Side-chain changes in a minibinder against a helix-turn-helix DNA binding domain protein

Target sequence: MVMNMVGIKSEPGPTAVAVAAAVKWHRERIGWGYARLSRELTKVGRDIPPLGLGRIESGTRRVDVDDLTALAFVFEVSPISLLMPQVSDGREPAALTGPPPLPGEHVWLWLNGSYPLTGSVLSFYNHALPPWERDSLEETLGAVRKKEALP

Starting binder sequence: HHLSKKERKEATLRRLRNYYRDFMSQLKQAKAAFKAQGTVENNSQVIRTQRVALVVAHEIEIAKQ

Computed backbone of the complex, before any changes:
Amino acid sequence: MVMNMVGIKSEPGPTAVAVAAAVKWHRERIGWGYARLSRELTKVGRDIPPLGLGRIESGTRRVDVDDLTALAFVFEVSPISLLMPQVSDGREPAALTGPPPLPGEHVWLWLNGSYPLTGSVLSFYNHALPPWERDSLEETLGAVRKKEALP
Amino acid sequence: HHLSKKERKEATLRRLRNYYRDFMSQLKQAKAAFKAQGTVENNSQVIRTQRVALVVAHEIEIAKQ
């Protein structure tokens, strides 16, 4: 059915779809019902009632960024584990909101900060890394340039 | 400073390839250190060395163009 543009709330994008699936998969992996997951989230300060968790998994409630990190922590995975679309082969296209579909292996490297999807690798590391990692990179590359400038 | 565009490109590629070899050797050493002692610090060194090697590799690809 083609959706009418008038009065429509924004549809969930592919990232939201991937996260909802990941939450379900991890909850089922560890053998928890919604009530147990709700209690564990409350312990870490992110109160989501059992009905809300069911709605997250069905896609009728969005996972916000505070939900995302709390869920990842409780599941003992990383937030990027929850963001990564469930593909079985790294060559299969993985879809996230924003970029075009790209091989899952490329999406994974982007999500974990290892490599850009596009553009300069140096620029990516100079802007995507936390300060201490950027400082380390800059120090190493600066030492190389200093060697080139000396006889 | 009378190097041609072609000569500057070739000099750049030689320099970048030498750096790449050096950083790949350092990466091998960092991986061995992590294997011998699996600390957070040794893992960070592997990751940092890999990043530098990837920067240089990408610059080689740009310089070929």
């Amino acid at each position: 059915m083609v959706m009418n543009m008038v009065g429509i709330k924004s549809e969930p994008g592919p990232t939201a779809v991937a996260v909802a699936a990941a939450v379900k998969w991890h909850r089922e992996r560890i053998g928890w019902g919604y009530a147990r997951l709700s209690r564990e989230l409350t312990k870490v300060g992110r109160d989501i009632p059992p009905l809300g968790l069911g709605r997250i998994e069905s896609g009728t409630r969005r996972v916000d960024v505070d939900d995302l990190t709390a869920l990842a922590f409780v599941f003992e995975v990383s937030p990027i584990s929850l963001l990564m679309p469930q593909v079985s082969d790294g060559r299969e296209p993985a879809a996230l909101t924003g970029p075009p579909p790209l091989p899952g292996e490329h999406v994974w490297l982007w999500l974990n900060g290892s490599y850009p999807l596009t553009g300069s690798v140096l620029s990516f590391y100079n802007h995507a890394l936390p300060p201490w990692e950027r400082d380390s990179l800059e120090e190493t590359l600066g030492a190389v340039r200093k060697k080139e400038a000396l006889p | 400073h009378h190097l041609s565009k072609k000569e500057r490109k070739e000099a750049t590629l030689r320099r970048l390839r030498n750096y790449y070899r050096d950083f790949m050797s350092q990466l091998k050493q960092a991986k061995a250190a992590f294997k011998a002692q699996g600390t957070v610090e040794n893992n960070s060194q592997v990751i940092r060395t890999q990043r530098v090697a990837l920067v240089v590799a990408h610059e080689i690809e740009i310089a070929k163009q």

The site lay near the C-terminus of the target, a helix-turn-helix DNA binding domain protein, and the 65-residue binder met it with two helices. Binder helix 1 placed R15, Y19 and F23 along the target's T140, V144 and E148. On helix 2, R48 and R51 formed salt bridges with target E133, while V52 rested on T140, L54 on Y115, V55 on L122 and Y125, and H58 on S120 and V121. Throughout, residues numbered above 100 belong to the target and the others to the binder.

All structures and outcomes, whether gains, losses or ties, were estimated by computation and not measured. Each step was made on, and compared with, the template, meaning the best design up to that point.

1. Y19W+R51L was computed to be unfavorable, and the starting design remained the template. Y19 had hydrogen-bonded to target E148, and R51 had paired with E133 while lying against Y125 and L129. The variant could not be placed reliably on the target, and the effects of the two changes could not be separated.

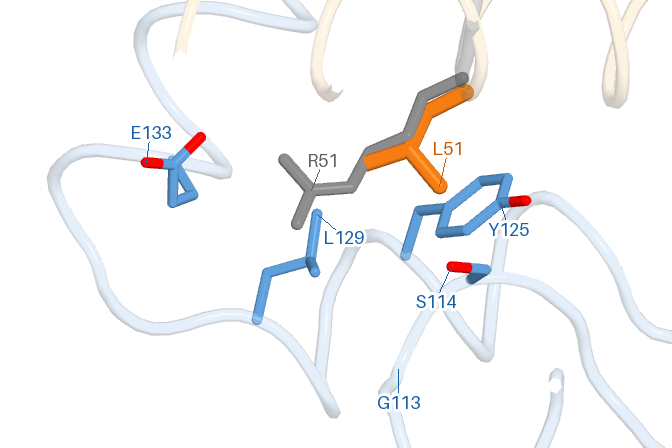
R51L is shown with the old side chain in gray, the new one in orange and target residues, including Y125, L129 and E133, in blue. Dashes in these pictures mark polar contacts in a single prediction; the text counts only contacts that most of the models share.

2. R51S was expected to give a weaker binder and was dropped. No dependable binding mode emerged. Serine has neither the charge to pair with target E133 nor the length to cover Y125 and L129, so either loss may have contributed.

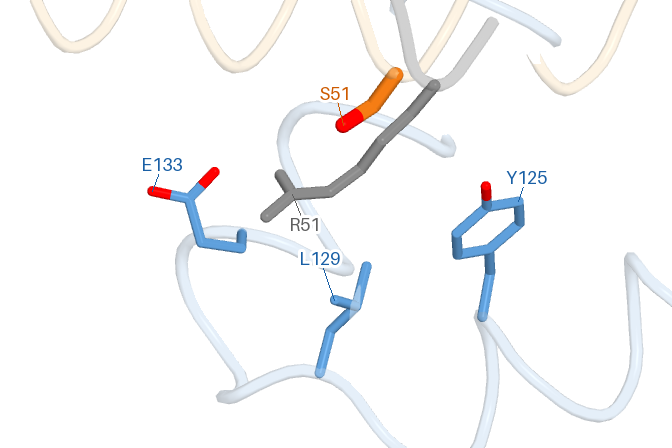
R51S is shown with target Y125, L129 and E133.

3. V52A+L54A was computed to be neutral, leaving the template unchanged. Both alanines only grazed the target where valine and leucine had packed on T140 and Y115. Helix 1 lost its salt bridge and hydrogen bond to E148, but Y19, D22 and F23 gained packing on R145, V144 and L141, respectively, which may have compensated.

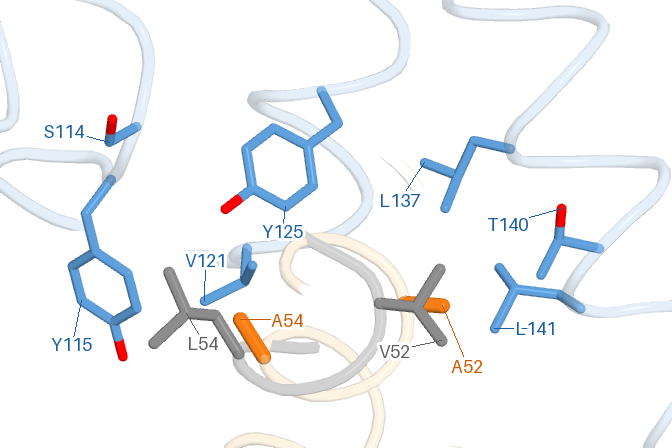
V52A+L54A is shown with target Y115, Y125, L137, T140 and L141.

4. R15K made no appreciable difference to predicted binding and was not kept. Lysine reproduced both the packing and the salt bridge with target E148, suggesting that either long, positive side chain served at this helix 1 position.

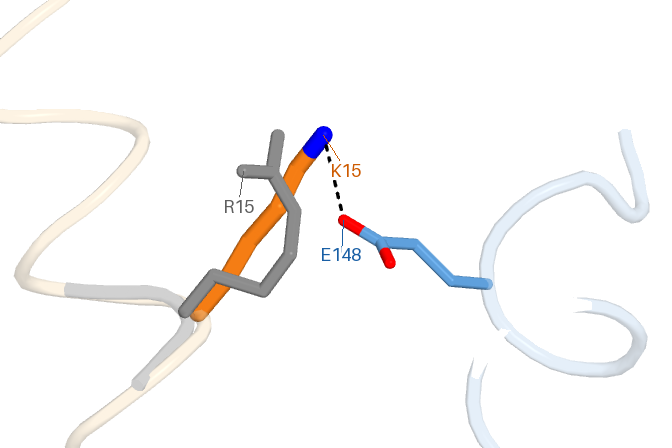
R15K is shown beside target E148.

5. With H58E, the design was expected to be a stronger binder, and it became the template. Histidine had simply rested against target S120 and V121. Glutamate kept that packing and added hydrogen bonds to S120 and to the backbone of V121 and L122. These residues lie where a loop enters a helix, and the exposed backbone amides at such a site probably suited a carboxylate.

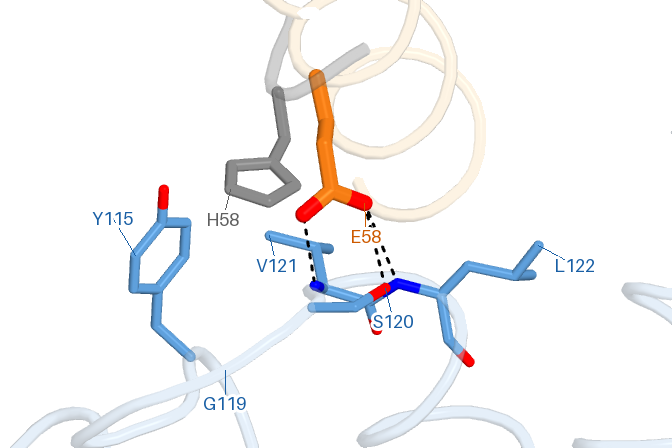
H58E is shown with target S120, V121 and L122.

6. L54E+V55W was computed to be strongly unfavorable and was discarded. L54 had lain on target Y115, and V55 against L122, Y125 and L141, but the variant gave no trustworthy complex. Crowding of that hydrophobic patch by tryptophan was plausible, although this step could not exclude an effect of the new charge.

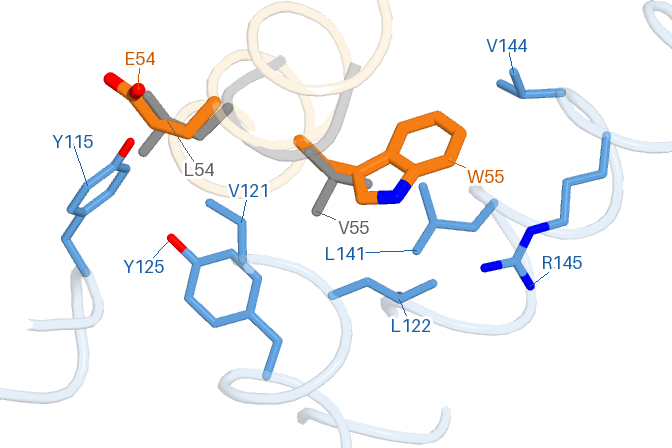
L54E+V55W is shown with target Y115, L122, Y125 and L141.

7. A much weaker binder was expected from F23E+R51L, so the template stood. No reliable arrangement was modelled. The pair put a charge where F23 had covered target T140 and V144, and removed the arginine that paired with E133. Either could have been costly.

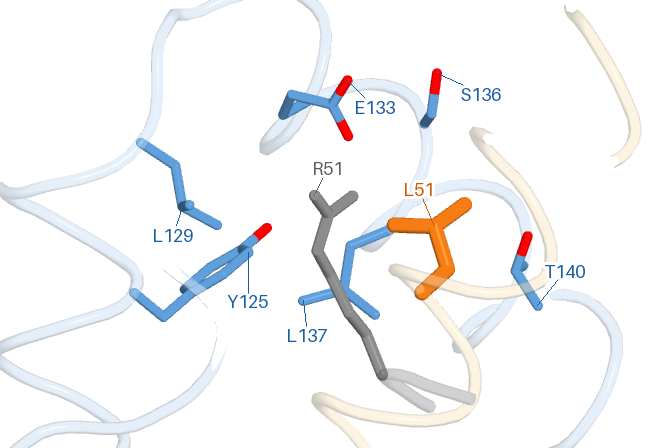
R51L is shown with target Y125, L129 and E133.

8. V55L+E58Q was computed to be highly unfavorable and was set aside. Although both changes were chemically modest, the binder's position became uncertain. Leucine may have fitted poorly against target L122, Y125 and L141, and glutamine lacked the charge that had faced the V121 and L122 backbone.

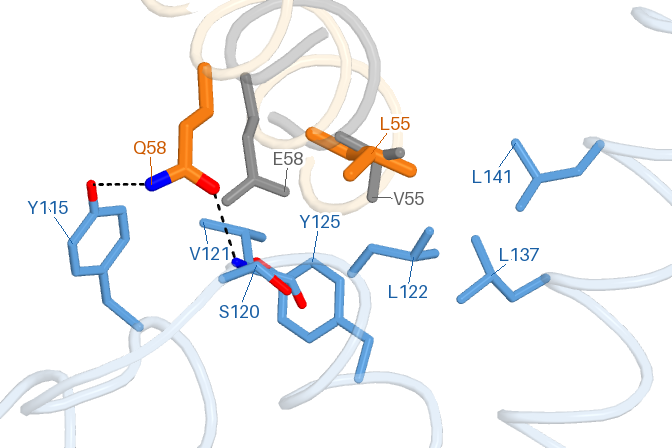
V55L+E58Q is shown with target S120, V121, L122, Y125 and L141.

9. R15Y+Y19I left predicted binding about level and was not adopted. Y15 packed on target E148, which R15 only brushed in this template, and hydrogen-bonded to the backbone of V144 and E148. I19 gave up the tyrosine's packing and backbone hydrogen bond, retaining just a light contact with V144. Gain and loss may have cancelled.

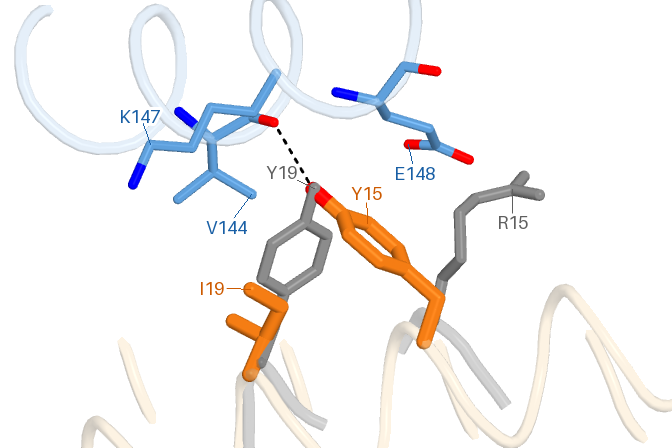
R15Y+Y19I is shown with target V144, K147 and E148.

10. Y19I+E58H was expected to be a weaker binder and was rejected. I19 packed on target V144 but no longer reached E148, while histidine sat on S120 and V121 without the glutamate's hydrogen bonds. Step 5 made the reversal at position 58 the likelier cause, though it was not isolated here.

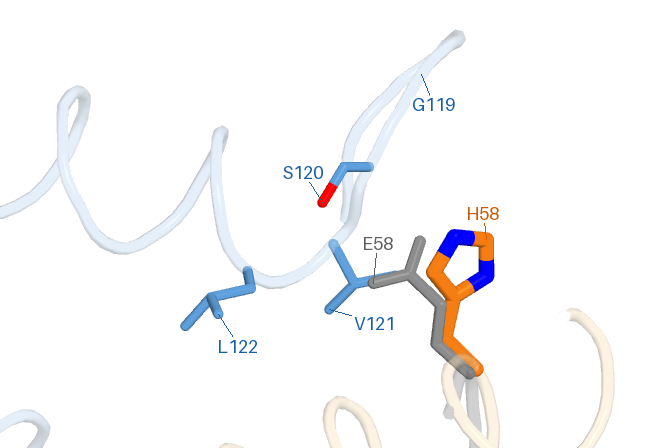
E58H is shown with target S120, V121 and L122.

11. F23W was computed to be unfavorable, and phenylalanine stayed. Tryptophan held the contact with target T140 but lost that with V144. The larger ring apparently could not lie along the target helix in the same way.

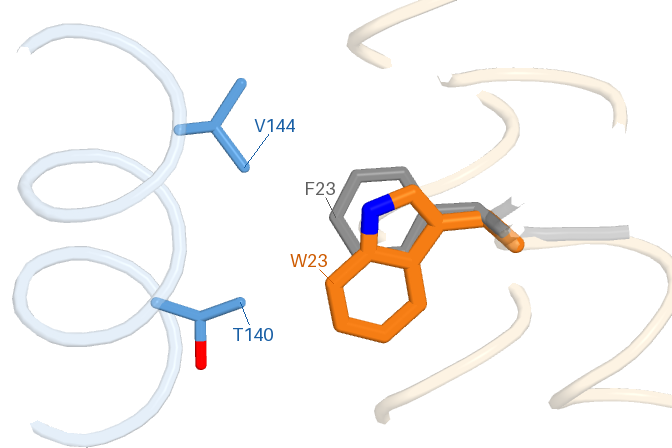
F23W is shown against target T140 and V144.

12. E58I was expected to produce a far weaker binder and was not retained. Only packing on target V121 survived. An isoleucine side chain cannot hydrogen-bond to S120 or the neighboring backbone, which supported the view that this spot needed a polar partner.

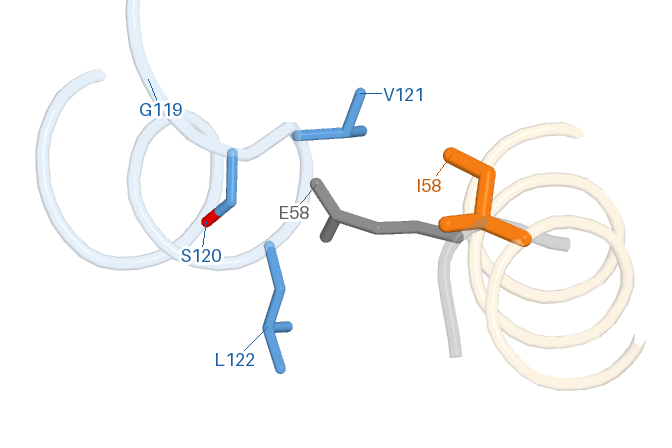
E58I is shown with target G119, S120, V121 and L122.

13. The computed effect of L54E was negligible, and the template was unchanged. Glutamate lay against target Y115 as leucine had. This tolerance pointed to V55W as the main liability in step 6.

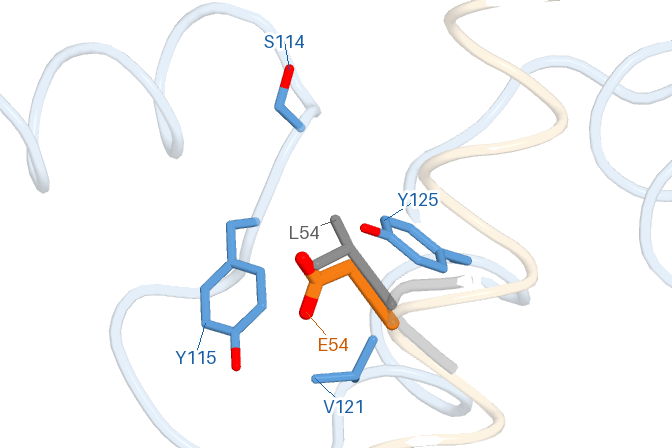
L54E is shown with target Y115, V121 and Y125.

14. S44L+L54N was computed to be favorable, and both helix 2 changes joined E58 in the template. Asparagine kept the packing on target Y115 and added a hydrogen bond to Y125, whose hydroxyl is a natural partner for an amide. L44 lightly touched E133, where serine had made no steady contact, and R48 lost its packing on that residue. The hydrogen bond offered a plausible explanation, but neither change was tested alone.

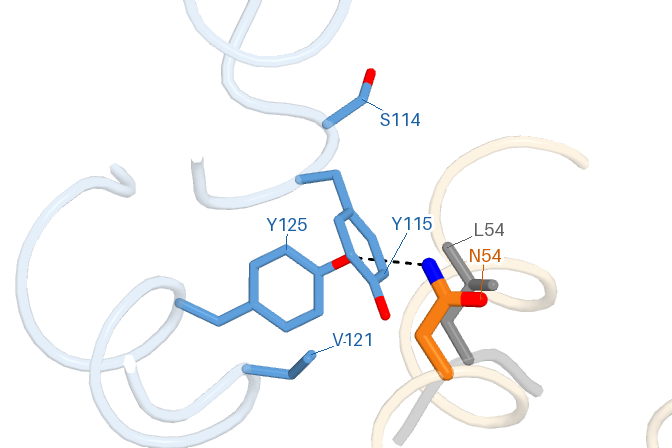
L54N is shown with target Y115, V121 and Y125.

15. A stronger binder was expected from E59Y, which was carried into the template. On helix 2, glutamate had formed a salt bridge with target R145, whereas tyrosine made only glancing contacts with L122, L141 and R145. An aromatic ring may have suited the edge of that hydrophobic patch, but the contacts did not clearly explain the gain.

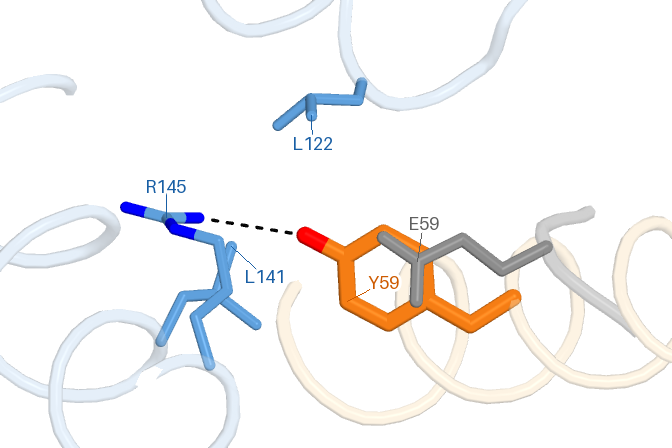
E59Y is shown with target L122, L141 and R145.

16. Y19Q was computed to be neutral and was not taken forward. Glutamine scarcely reached target V144, where tyrosine had covered both V144 and E148. Binder Y59 gained packing on V144, perhaps making up the difference.

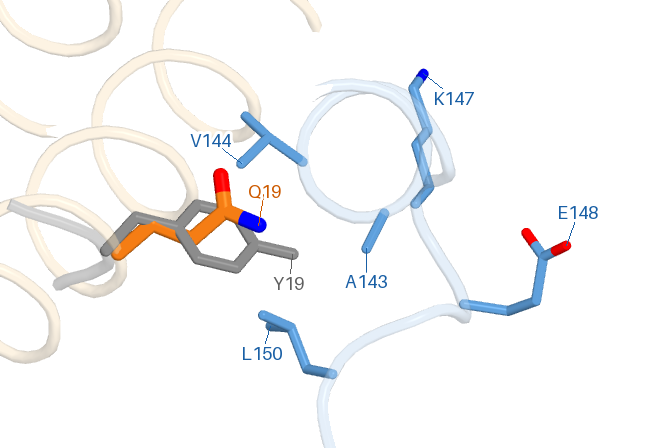
Y19Q is shown with target V144, K147 and E148.

17. N54W+E58Q was expected to be a weaker binder, and the template held. Tryptophan packed on target S114 and Y115 but lost the hydrogen bond to Y125. Glutamine bonded to the backbone of G119 and V121, giving up the bonds to S120 and L122. New contacts from binder Y59 to R145 and P151 apparently did not offset these losses.

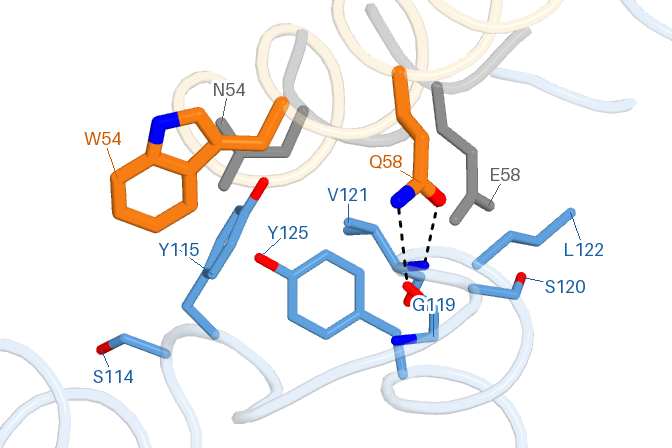
N54W+E58Q is shown with target Y115, G119, S120, V121 and Y125.

18. Predicted binding was essentially unchanged by R15K+Y19Q, which was not kept. K15 lost the salt bridge with target E148 and only skimmed K147, E148 and L150, while Q19 packed on V144 alone. Binder L16 and Y59 gained packing on E148 and V144, respectively, suggesting that this end of the interface could rearrange at little cost.

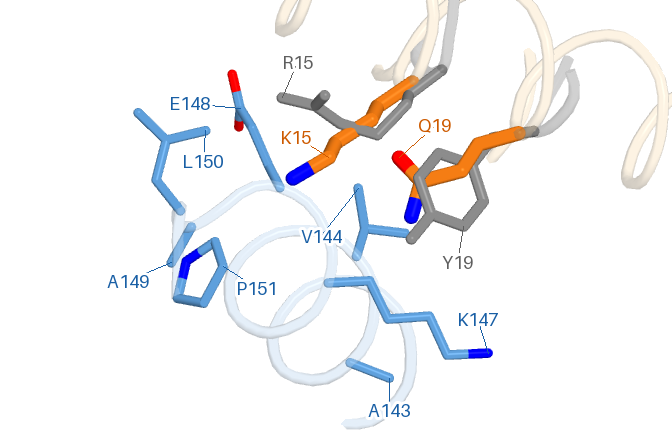
R15K+Y19Q is shown with target V144, K147, E148 and L150.

19. Y19W+V55F was computed to be strongly unfavorable and was discarded. W19 kept target V144 but lost E148. F55 retained the valine's partners and also reached L137, while E58 now packed on L122 and no longer hydrogen-bonded to its backbone. The larger ring may have displaced helix 2, although a contribution from Y19W could not be excluded.

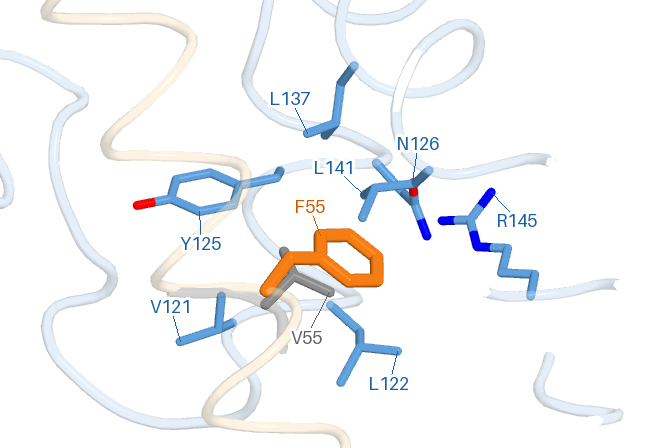
V55F is shown with target L122, Y125, L137 and L141.

The best design overall was the template from step 15, carrying S44L+L54N+H58E+E59Y. It was expected to be a much stronger binder than the starting design, and its interface was modelled with confidence.

Final binder sequence: HHLSKKERKEATLRRLRNYYRDFMSQLKQAKAAFKAQGTVENNLQVIRTQRVANVVAEYIEIAKQ

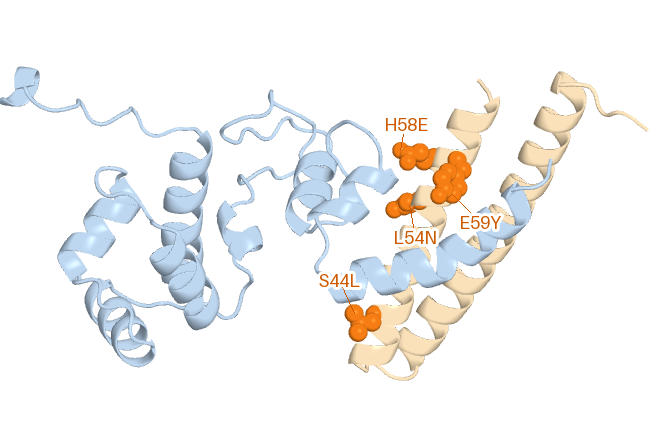
The final complex is shown with the target in pale blue, the binder in pale orange and the side chains of S44L+L54N+H58E+E59Y as orange spheres.

Taken together, the predictions favored an interface carried mainly by binder helix 2. The clearest preferences were for glutamate at position 58, hydrogen-bonding to target S120 and the V121 and L122 backbone, and for arginine at 51, lying across Y125 and L129 to pair with E133. R48 also paired with E133 but was never varied. A compact valine appeared to suit position 55 against L122, Y125 and L141, since every larger replacement fared far worse, though always alongside another change. Tyrosine was preferred to glutamate at 59. Position 54 tolerated several side chains, and an asparagine bonding to Y125 was favored in combination with L44.

On helix 1, the predictions favored phenylalanine at 23 against target T140 and V144, while positions 15 and 19 accepted several substitutions. They argued against losing the carboxylate at 58, replacing R51 with a shorter, uncharged residue, and adding bulk at 23 or 55.